User: The target is S-adenosylmethionine decarboxylase proenzyme: MEYSTFGRHVAVDTWGVEFELLNDAQFLEAQLVEAAEACGATVMSVQSKQFEPQGATVLVLLSESHLSIHTYPERGFAAIDCYTCGETVDPQLAIDYLVSVLKPKKTYAKKLIRGLGELQVESPKCKLAELV

The starting antibody Fv is: VH: QVQLVQSGAEMKKPGASVKVSCKASGYNFLLGRLHWVRQAPGQGLEWMGWIIVVIDVTNYAQKFQDWVTMTRDTSINTAYMELRLRSDDTAVYYCARWVYISGQKVIGDWGQGTLVTVSS VL: DIQMTQSPSFLSASVGDRVTITCRASQGIGNELAWYQQKPGKAPKLLIYAASNLLRGVPSRFGGSGSGTEFTLTISSLQPEDFATYYCQQADRRPSTFGPGTKVEIK

Predicted structure:
Amino acid sequence: MEYSTFGRHVAVDTWGVEFELLNDAQFLEAQLVEAAEACGATVMSVQSKQFEPQGATVLVLLSESHLSIHTYPERGFAAIDCYTCGETVDPQLAIDYLVSVLKPKKTYAKKLIRGLGELQVESPKCKLAELV
Amino acid sequence: QVQLVQSGAEMKKPGASVKVSCKASGYNFLLGRLHWVRQAPGQGLEWMGWIIVVIDVTNYAQKFQDWVTMTRDTSINTAYMELRLRSDDTAVYYCARWVYISGQKVIGDWGQGTLVTVSS
Amino acid sequence: DIQMTQSPSFLSASVGDRVTITCRASQGIGNELAWYQQKPGKAPKLLIYAASNLLRGVPSRFGGSGSGTEFTLTISSLQPEDFATYYCQQADRRPSTFGPGTKVEIK
Repeated sequence: MEYSTFGRHVAVDTWGVEFELLNDAQFLEAQLVEAAEACGATVMSVQSKQFEPQGATVLVLLSESHLSIHTYPERGFAAIDCYTCGETVDPQLAIDYLVSVLKPKKTYAKKLIRGLGELQVESPKCKLAELV
Repeated sequence: QVQLVQSGAEMKKPGASVKVSCKASGYNFLLGRLHWVRQAPGQGLEWMGWIIVVIDVTNYAQKFQDWVTMTRDTSINTAYMELRLRSDDTAVYYCARWVYISGQKVIGDWGQGTLVTVSS
Repeated sequence: DIQMTQSPSFLSASVGDRVTITCRASQGIGNELAWYQQKPGKAPKLLIYAASNLLRGVPSRFGGSGSGTEFTLTISSLQPEDFATYYCQQADRRPSTFGPGTKVEIK
């Protein structure tokens, strides 16, 4: 790798997720840690918060950058993002894991290529068509 | 309650393969990972690798990379470890369930073990 | 790879004795260390996670301490049912590795 600043950043909105999954910070923390493991990232620390009356936020610090989720259980909605630097860890695998576990009815995703000048947006692979 | 029930003992010759099964019950099999750990007679525990069940992603210890294969069948909640055997692979082979407790990843539930004896 | 070592390899002690087992990691692992008990013919059983947290149901005579590279398991008053081999494990850095074990025999 010749650029030390290269990274991949996937942002995903998930809709139609079951309320009970999105309102459980301990469950979400466990799943984000597993997602990081699935993409080969190294977890350095985790911070989570269960909000009142509902909702959760989980932030996972990776040696390769981060993975996070913010949930709105009353809307069946979660915002997920994973940013990893370098070429060896692909954040898409972390996203694939979380989508498989949360089973949303709809997802919307964009992938940013970072650290090469102007931000480049790529279309994510169509993983849902492959899973059906 | 959580149970990991493994297949029975096997006797094999060097060069043969063995496939040990681990049937899970009492939890959602798709969540988390299963580990495989072995123990030679009179020896300590040796981690072989893990599989993340829901997306079929594996990670093997370097020592086992070229001769172990870990798979699963989610329709029957069963994980498998297949090993191409050498003369010093006699051991008890365990499957174990990863458990996330208070911010830590630990192996909390173990199968009963499967003795694989390799004799020439 | 993170190598785990334990000392002693073997110890013999009387009922009621205080027993201390040491585990060392070749690199810092914070508090990401677990202790397991294994009795003859049985699968290992988790005792302690995060270096010092006792799993629910484990007798209070067991205790763990340490961080970084050096950790201890202590049994404050050894009981006959504590005859076993004890293993430490670091679980967070790939590959996950176990210590070689400490066999405890009761006189």

Where do they meet?

Model: All structures and binding effects here are computed predictions, not measurements. Numbering is sequential along each chain, and antibody residues are marked heavy or light.

The site is mostly helical. Heavy Y100, R33 and K105 face the target's acidic E29, E34 and E37, while CDR-H2 covers target A38 and Y97.

User: Predict how heavy L31->V and W50->N affect complex formation.

Model: It is predicted to be strongly disfavoured, so the start remains the incumbent. In CDR-H1, heavy L31 rests on target V101; in CDR-H2, heavy W50 grazes target E37. Smaller side chains may cover these poorly, but no reliable pose emerges.

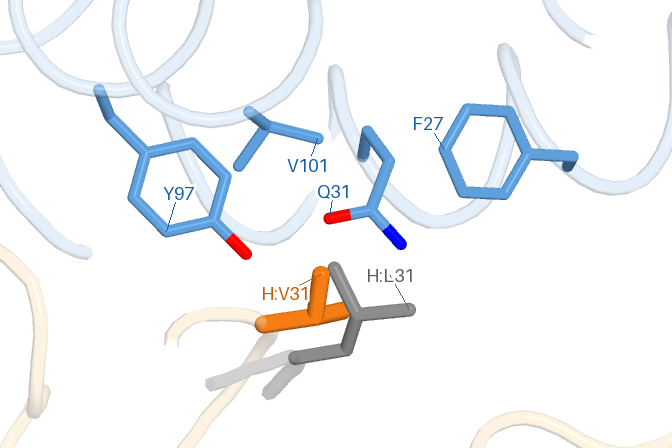
Heavy L31->V near target F27, Y97 and V101, with the old side chain gray, the new orange and target residues blue. These views use one predicted model apiece and draw its polar contacts as dashes; the text follows the consensus of the predictions, so the two can differ.

User: Are heavy G103->K and G108->A, in CDR-H3, favourable or unfavourable?

Model: Favourable, by prediction, and this design becomes the incumbent. Heavy G103 hardly reaches target E29, whereas the long, positive lysine forms a salt bridge with it. That plausibly explains the gain, since heavy position 108 makes no lasting contact either way.

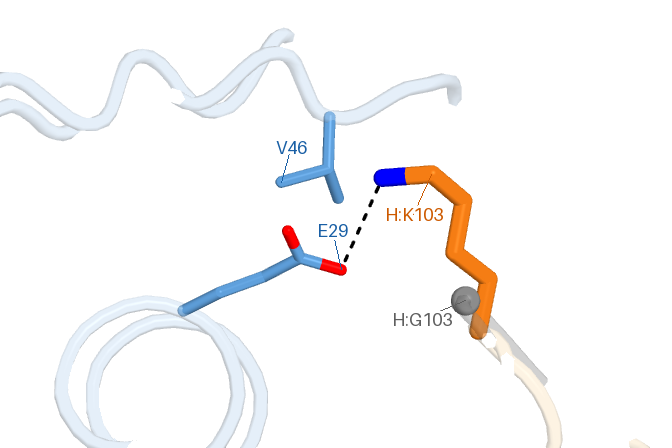
Heavy G103->K near target E29 and V46.

User: Up, down or flat for binding: heavy I52->M, Y100->N and K105->S?

Model: Sharply down, as modelled. Heavy M52 adds packing against target E37, but heavy N100 loses target E29 and V33, and heavy S105 gives up the E37 salt bridge. Shortening these CDR-H3 side chains probably costs more than methionine returns.

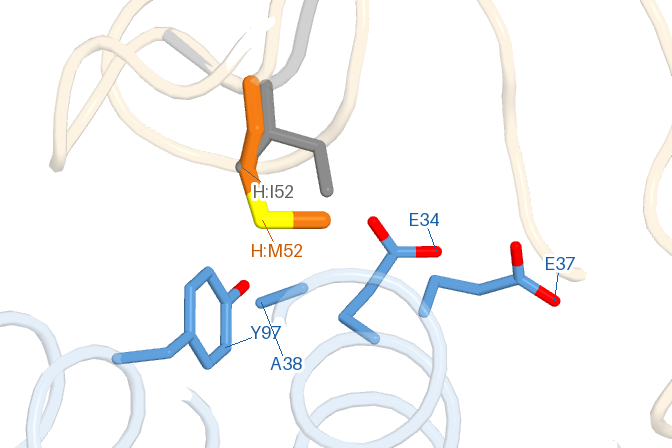
Heavy I52->M near target E34, E37, A38 and Y97.

User: Briefly, what do heavy R33->N, V57->Y and K103->N do to binding?

Model: They are expected to erode it severely. Neutral asparagines cannot keep the salt bridges to target E29, E34 and E37, and tyrosine adds bulk where heavy V57 skims target A38. Without a trustworthy pose, the cause stays uncertain.

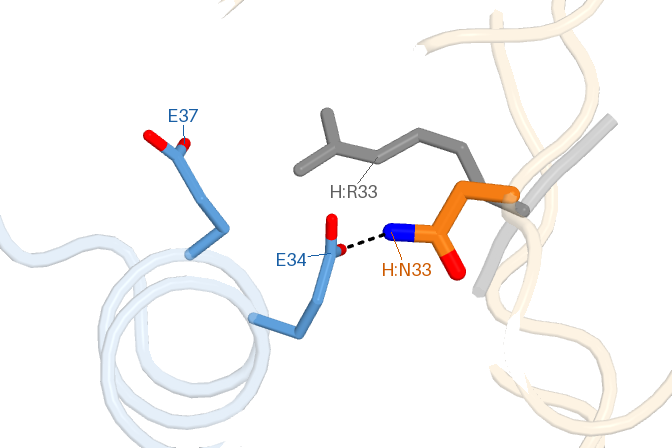
Heavy R33->N near target E34 and E37.

User: Tighter, looser or the same with heavy G32->R, Y100->L and K103->Y?

Model: Much looser, by prediction, with no dependable pose. The changes remove the side chains that bond to target E29, and arginine may crowd the spot where glycine lies beside target E34 and Y97.

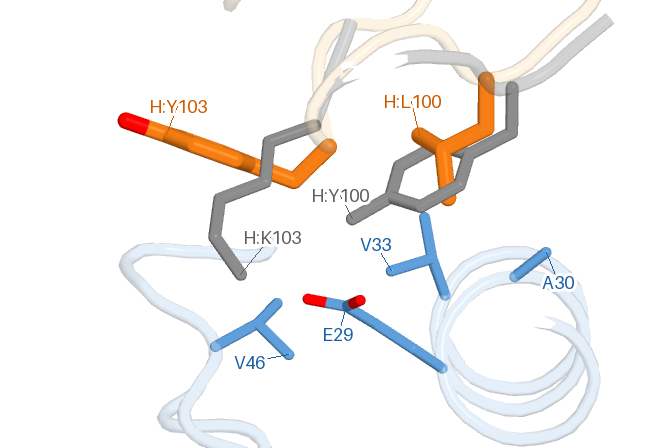
Heavy Y100->L and K103->Y near target E29, A30 and V33.

User: What happens to complex formation with heavy G32->D, heavy I52->L and light R93->G?

Model: It is predicted to be heavily disfavoured, and the pose is unresolved. Aspartate may repel target E34, leucine reshapes the side chain facing target A38 and Y97, and glycine cannot supply light R93's hydrogen bonds to target T42 and the A41 backbone.

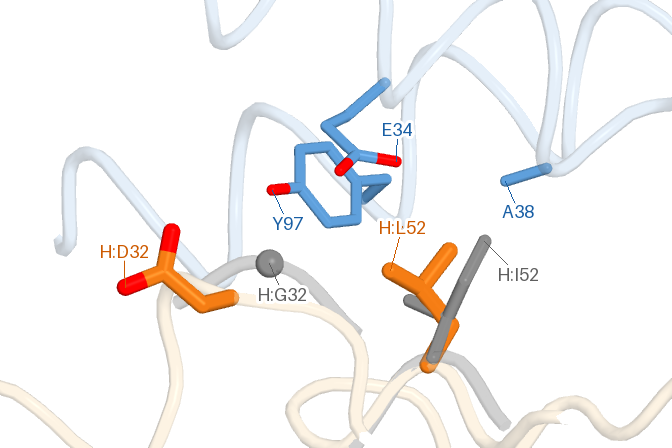
Heavy I52->L and G32->D near target E34, A38 and Y97.

User: Are heavy Y100->W, heavy K105->H and light R93->H favourable or unfavourable?

Model: Neither; the prediction looks neutral, and the incumbent stays. Heavy W100 keeps tyrosine's contacts and also reaches target V46. Heavy H105 trades the target E37 salt bridge for a hydrogen bond to E34, while light H93 disengages. Gains and losses may cancel.

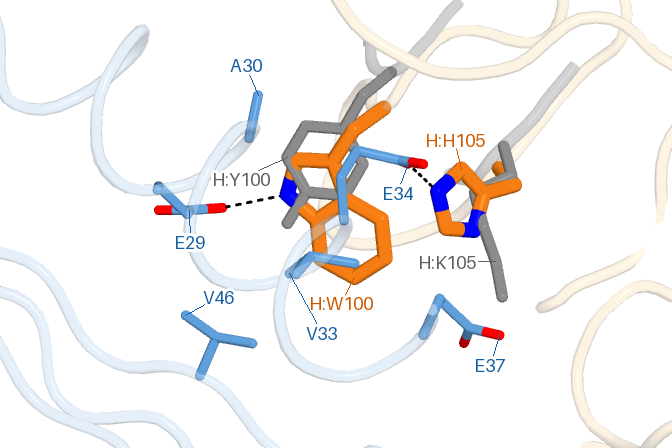
Heavy Y100->W and K105->H near target E29, E34, E37 and V46.

User: Does binding go up, down or stay flat with heavy Y100->W and K103->G?

Model: Far down, as computed. Tryptophan retains target E29, A30 and V33, but glycine loses the E29 salt bridge, and light R93's hydrogen bonds also go. Since tryptophan is tolerated in the previous design, the missing lysine is the likelier cause.

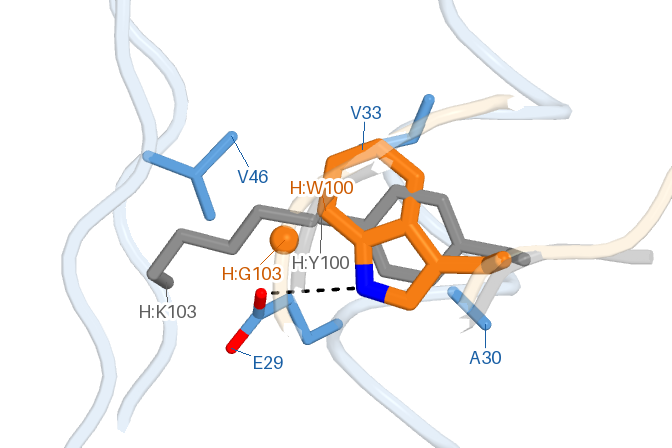
Heavy Y100->W and K103->G near target E29, A30 and V33.

User: How do heavy R33->T, heavy K105->N and light R93->N alter binding?

Model: They greatly erode predicted binding. Heavy T33 hydrogen-bonds to target E34, but the salt bridges from heavy positions 33 and 105 vanish, and light N93 only brushes target T42. Removing so much positive charge around target E37 at once may be the problem.

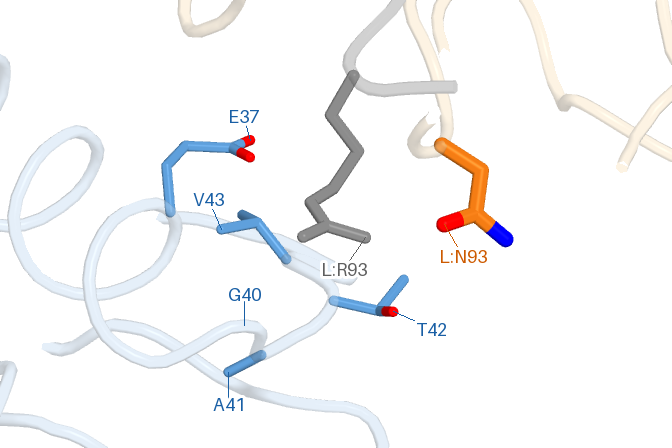
Light R93->N near target E37, A41 and T42.

User: Your verdict on heavy V57->L with light D92->F and S96->Y: tighter, looser or the same?

Model: Tighter, as modelled, making this the incumbent. Larger side chains reach where the old ones made little or no contact: heavy L57 meets target A38 and, in CDR-L3, light F92 lies against target T42 while light Y96 hydrogen-bonds to target E37. Light R93 loses some contact, and no single change can be credited.

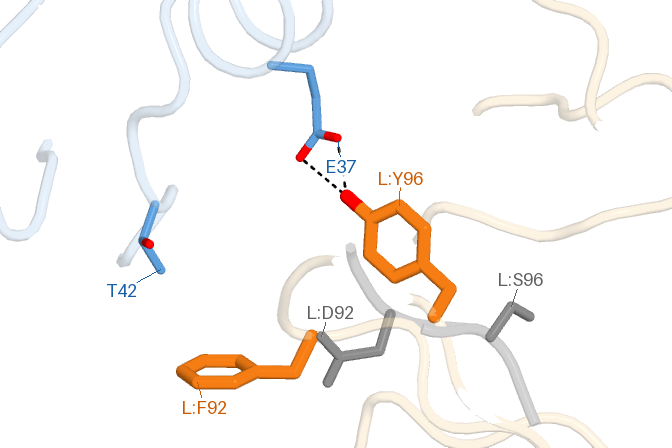
Light D92->F and S96->Y near target E37 and T42.

User: Predict complex formation with heavy R33->H, heavy Y100->E and light R94->N.

Model: It is predicted to be strongly disfavoured, with no credible pose. Glutamate replaces the ring lying across target E29, A30 and V33, while arginines near target E37 disappear. Repulsion from the acidic helix is a reasonable inference.

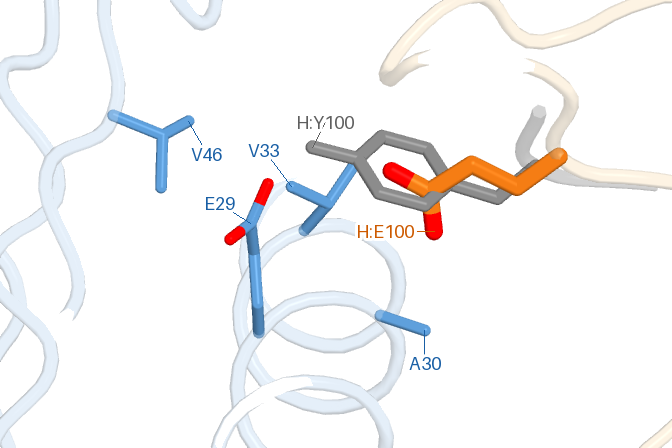
Heavy Y100->E, laid onto the earlier design's pose, near target E29, A30 and V33.

User: Favourable or unfavourable: heavy R33->Y, heavy I55->L and light R94->A?

Model: Very unfavourable, by prediction. Heavy Y33 exchanges salt bridges for hydrogen bonds to the target backbone at E34 and A38. Heavy L55 keeps target Y97, and light A94 stays marginal. Heavy I52, L57 and K105 lose some packing, so the ring may be displacing its neighbours.

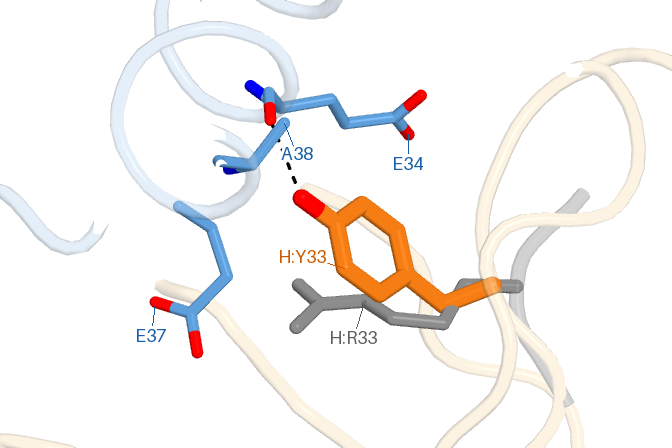
Heavy R33->Y near target E34, E37 and A38.

User: Up, down or flat with heavy R33->T and V54->I?

Model: Predicted binding goes up, and both changes enter the incumbent. The larger heavy I54 adds target V101 to its Y97 and S100 contacts. Heavy T33 swaps salt bridges for a hydrogen bond to target E34, while heavy W50 and light R94 bond to target E37. Unlike the earlier threonine design, this one retains heavy K105, so a well-partnered target E37 may make heavy R33 dispensable.

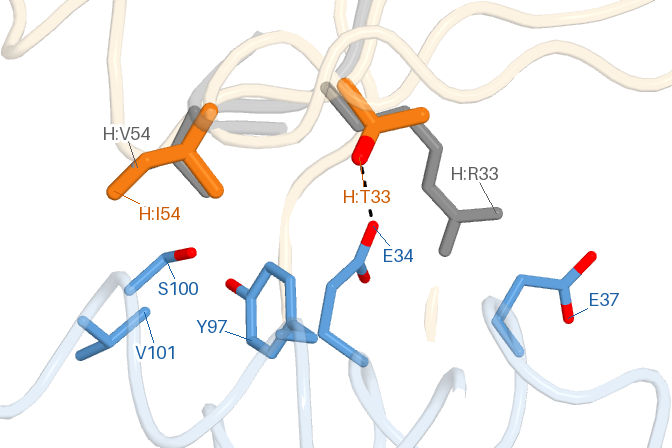
Heavy V54->I and R33->T near target E34, E37, Y97 and V101.

User: How do light R94->Y and Y96->F affect binding?

Model: They are expected to erode it badly. Light Y94 hydrogen-bonds to target E37 but cannot form arginine's salt bridge, and light F96, lacking the hydroxyl, loses contact. Heavy W50's hydrogen bond also goes, suggesting that the network around this carboxylate matters.

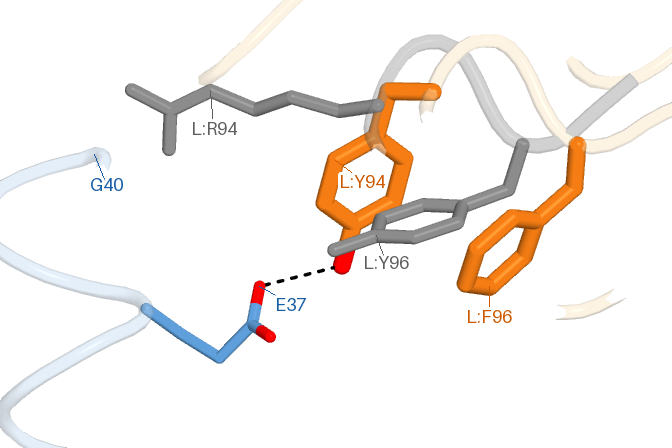
Light R94->Y and Y96->F near target E37 and G40.

User: Tighter, looser or the same for heavy I52->K and light R93->D?

Model: Looser, as computed. Heavy K52 gains salt bridges to target E34 and E37 but leaves Y97, while light position 93 still only skims target T42. Lost hydrophobic packing or the added negative charge could be responsible.

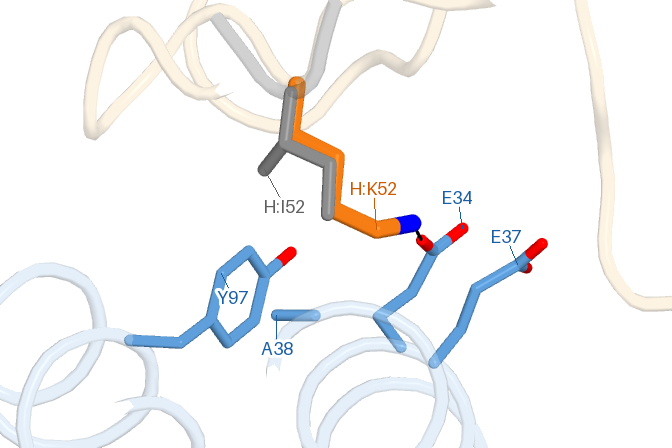
Heavy I52->K near target E34, E37, A38 and Y97.

User: How does complex formation fare with light F92->V and R93->V?

Model: It is predicted to be about unaffected, so the incumbent stands. Both valines merely graze target T42, as light R93 already does. The phenylalanine's packing there appears to contribute little.

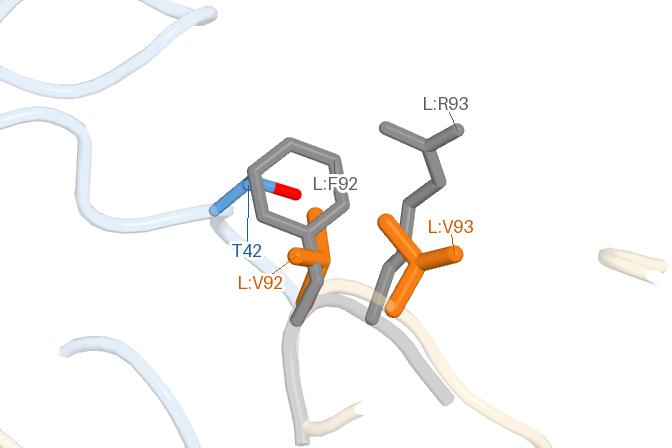
Light F92->V and R93->V near target T42.

User: Are heavy W98->K, heavy K105->T and light N53->R favourable or unfavourable?

Model: Neither; modelled binding is similar, and the changes are not kept. Heavy K98 trades packing on target E37 for a salt bridge to E34, possibly offsetting the E37 bridge that heavy T105 loses. Light position 53, in CDR-L2, stays out of contact.

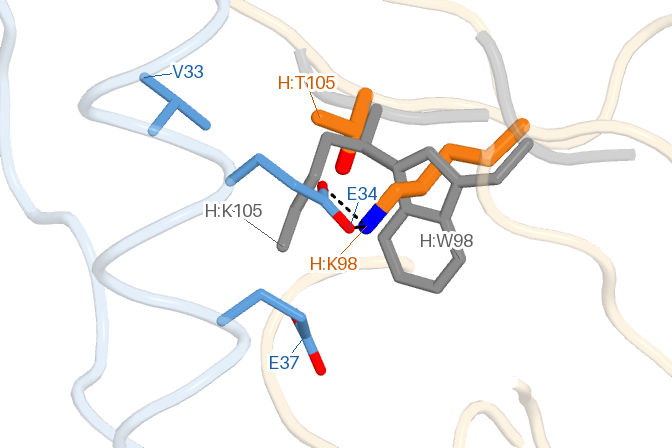
Heavy W98->K and K105->T near target V33, E34 and E37.

User: Which design is best overall?

Model: The incumbent, with a confident interface and far better predicted binding than the start. It carries heavy R33->T, V54->I, V57->L, G103->K and G108->A, plus light D92->F and S96->Y: VH: QVQLVQSGAEMKKPGASVKVSCKASGYNFLLGTLHWVRQAPGQGLEWMGWIIVIIDLTNYAQKFQDWVTMTRDTSINTAYMELRLRSDDTAVYYCARWVYISKQKVIADWGQGTLVTVSS VL: DIQMTQSPSFLSASVGDRVTITCRASQGIGNELAWYQQKPGKAPKLLIYAASNLLRGVPSRFGGSGSGTEFTLTISSLQPEDFATYYCQQAFRRPYTFGPGTKVEIK

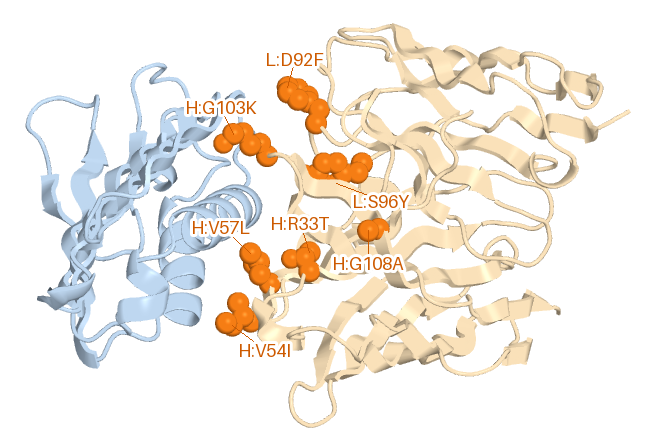
The final complex, with the target pale blue, the binder pale orange and side chains differing from the start as orange spheres.

User: What does this target want from a binder?

Model: The predictions favour positive charges and hydrogen-bond donors along its acidic helix. Target E29 pairs with heavy K103 and an aromatic donor at heavy position 100. Target E34 accepts the small, polar heavy T33 when target E37 is held by heavy W50 and K105 and light R94 and Y96. Alongside, hydrophobic heavy L31, I52, I54, I55 and L57 cover target A38, Y97 and V101.

Light positions 92 and 93 look tolerant in the final setting. Although the changes come in groups, the predictions argue against stripping several positive charges, introducing acids near the glutamates, replacing heavy G32 with a charged residue, or losing the ring at heavy position 100.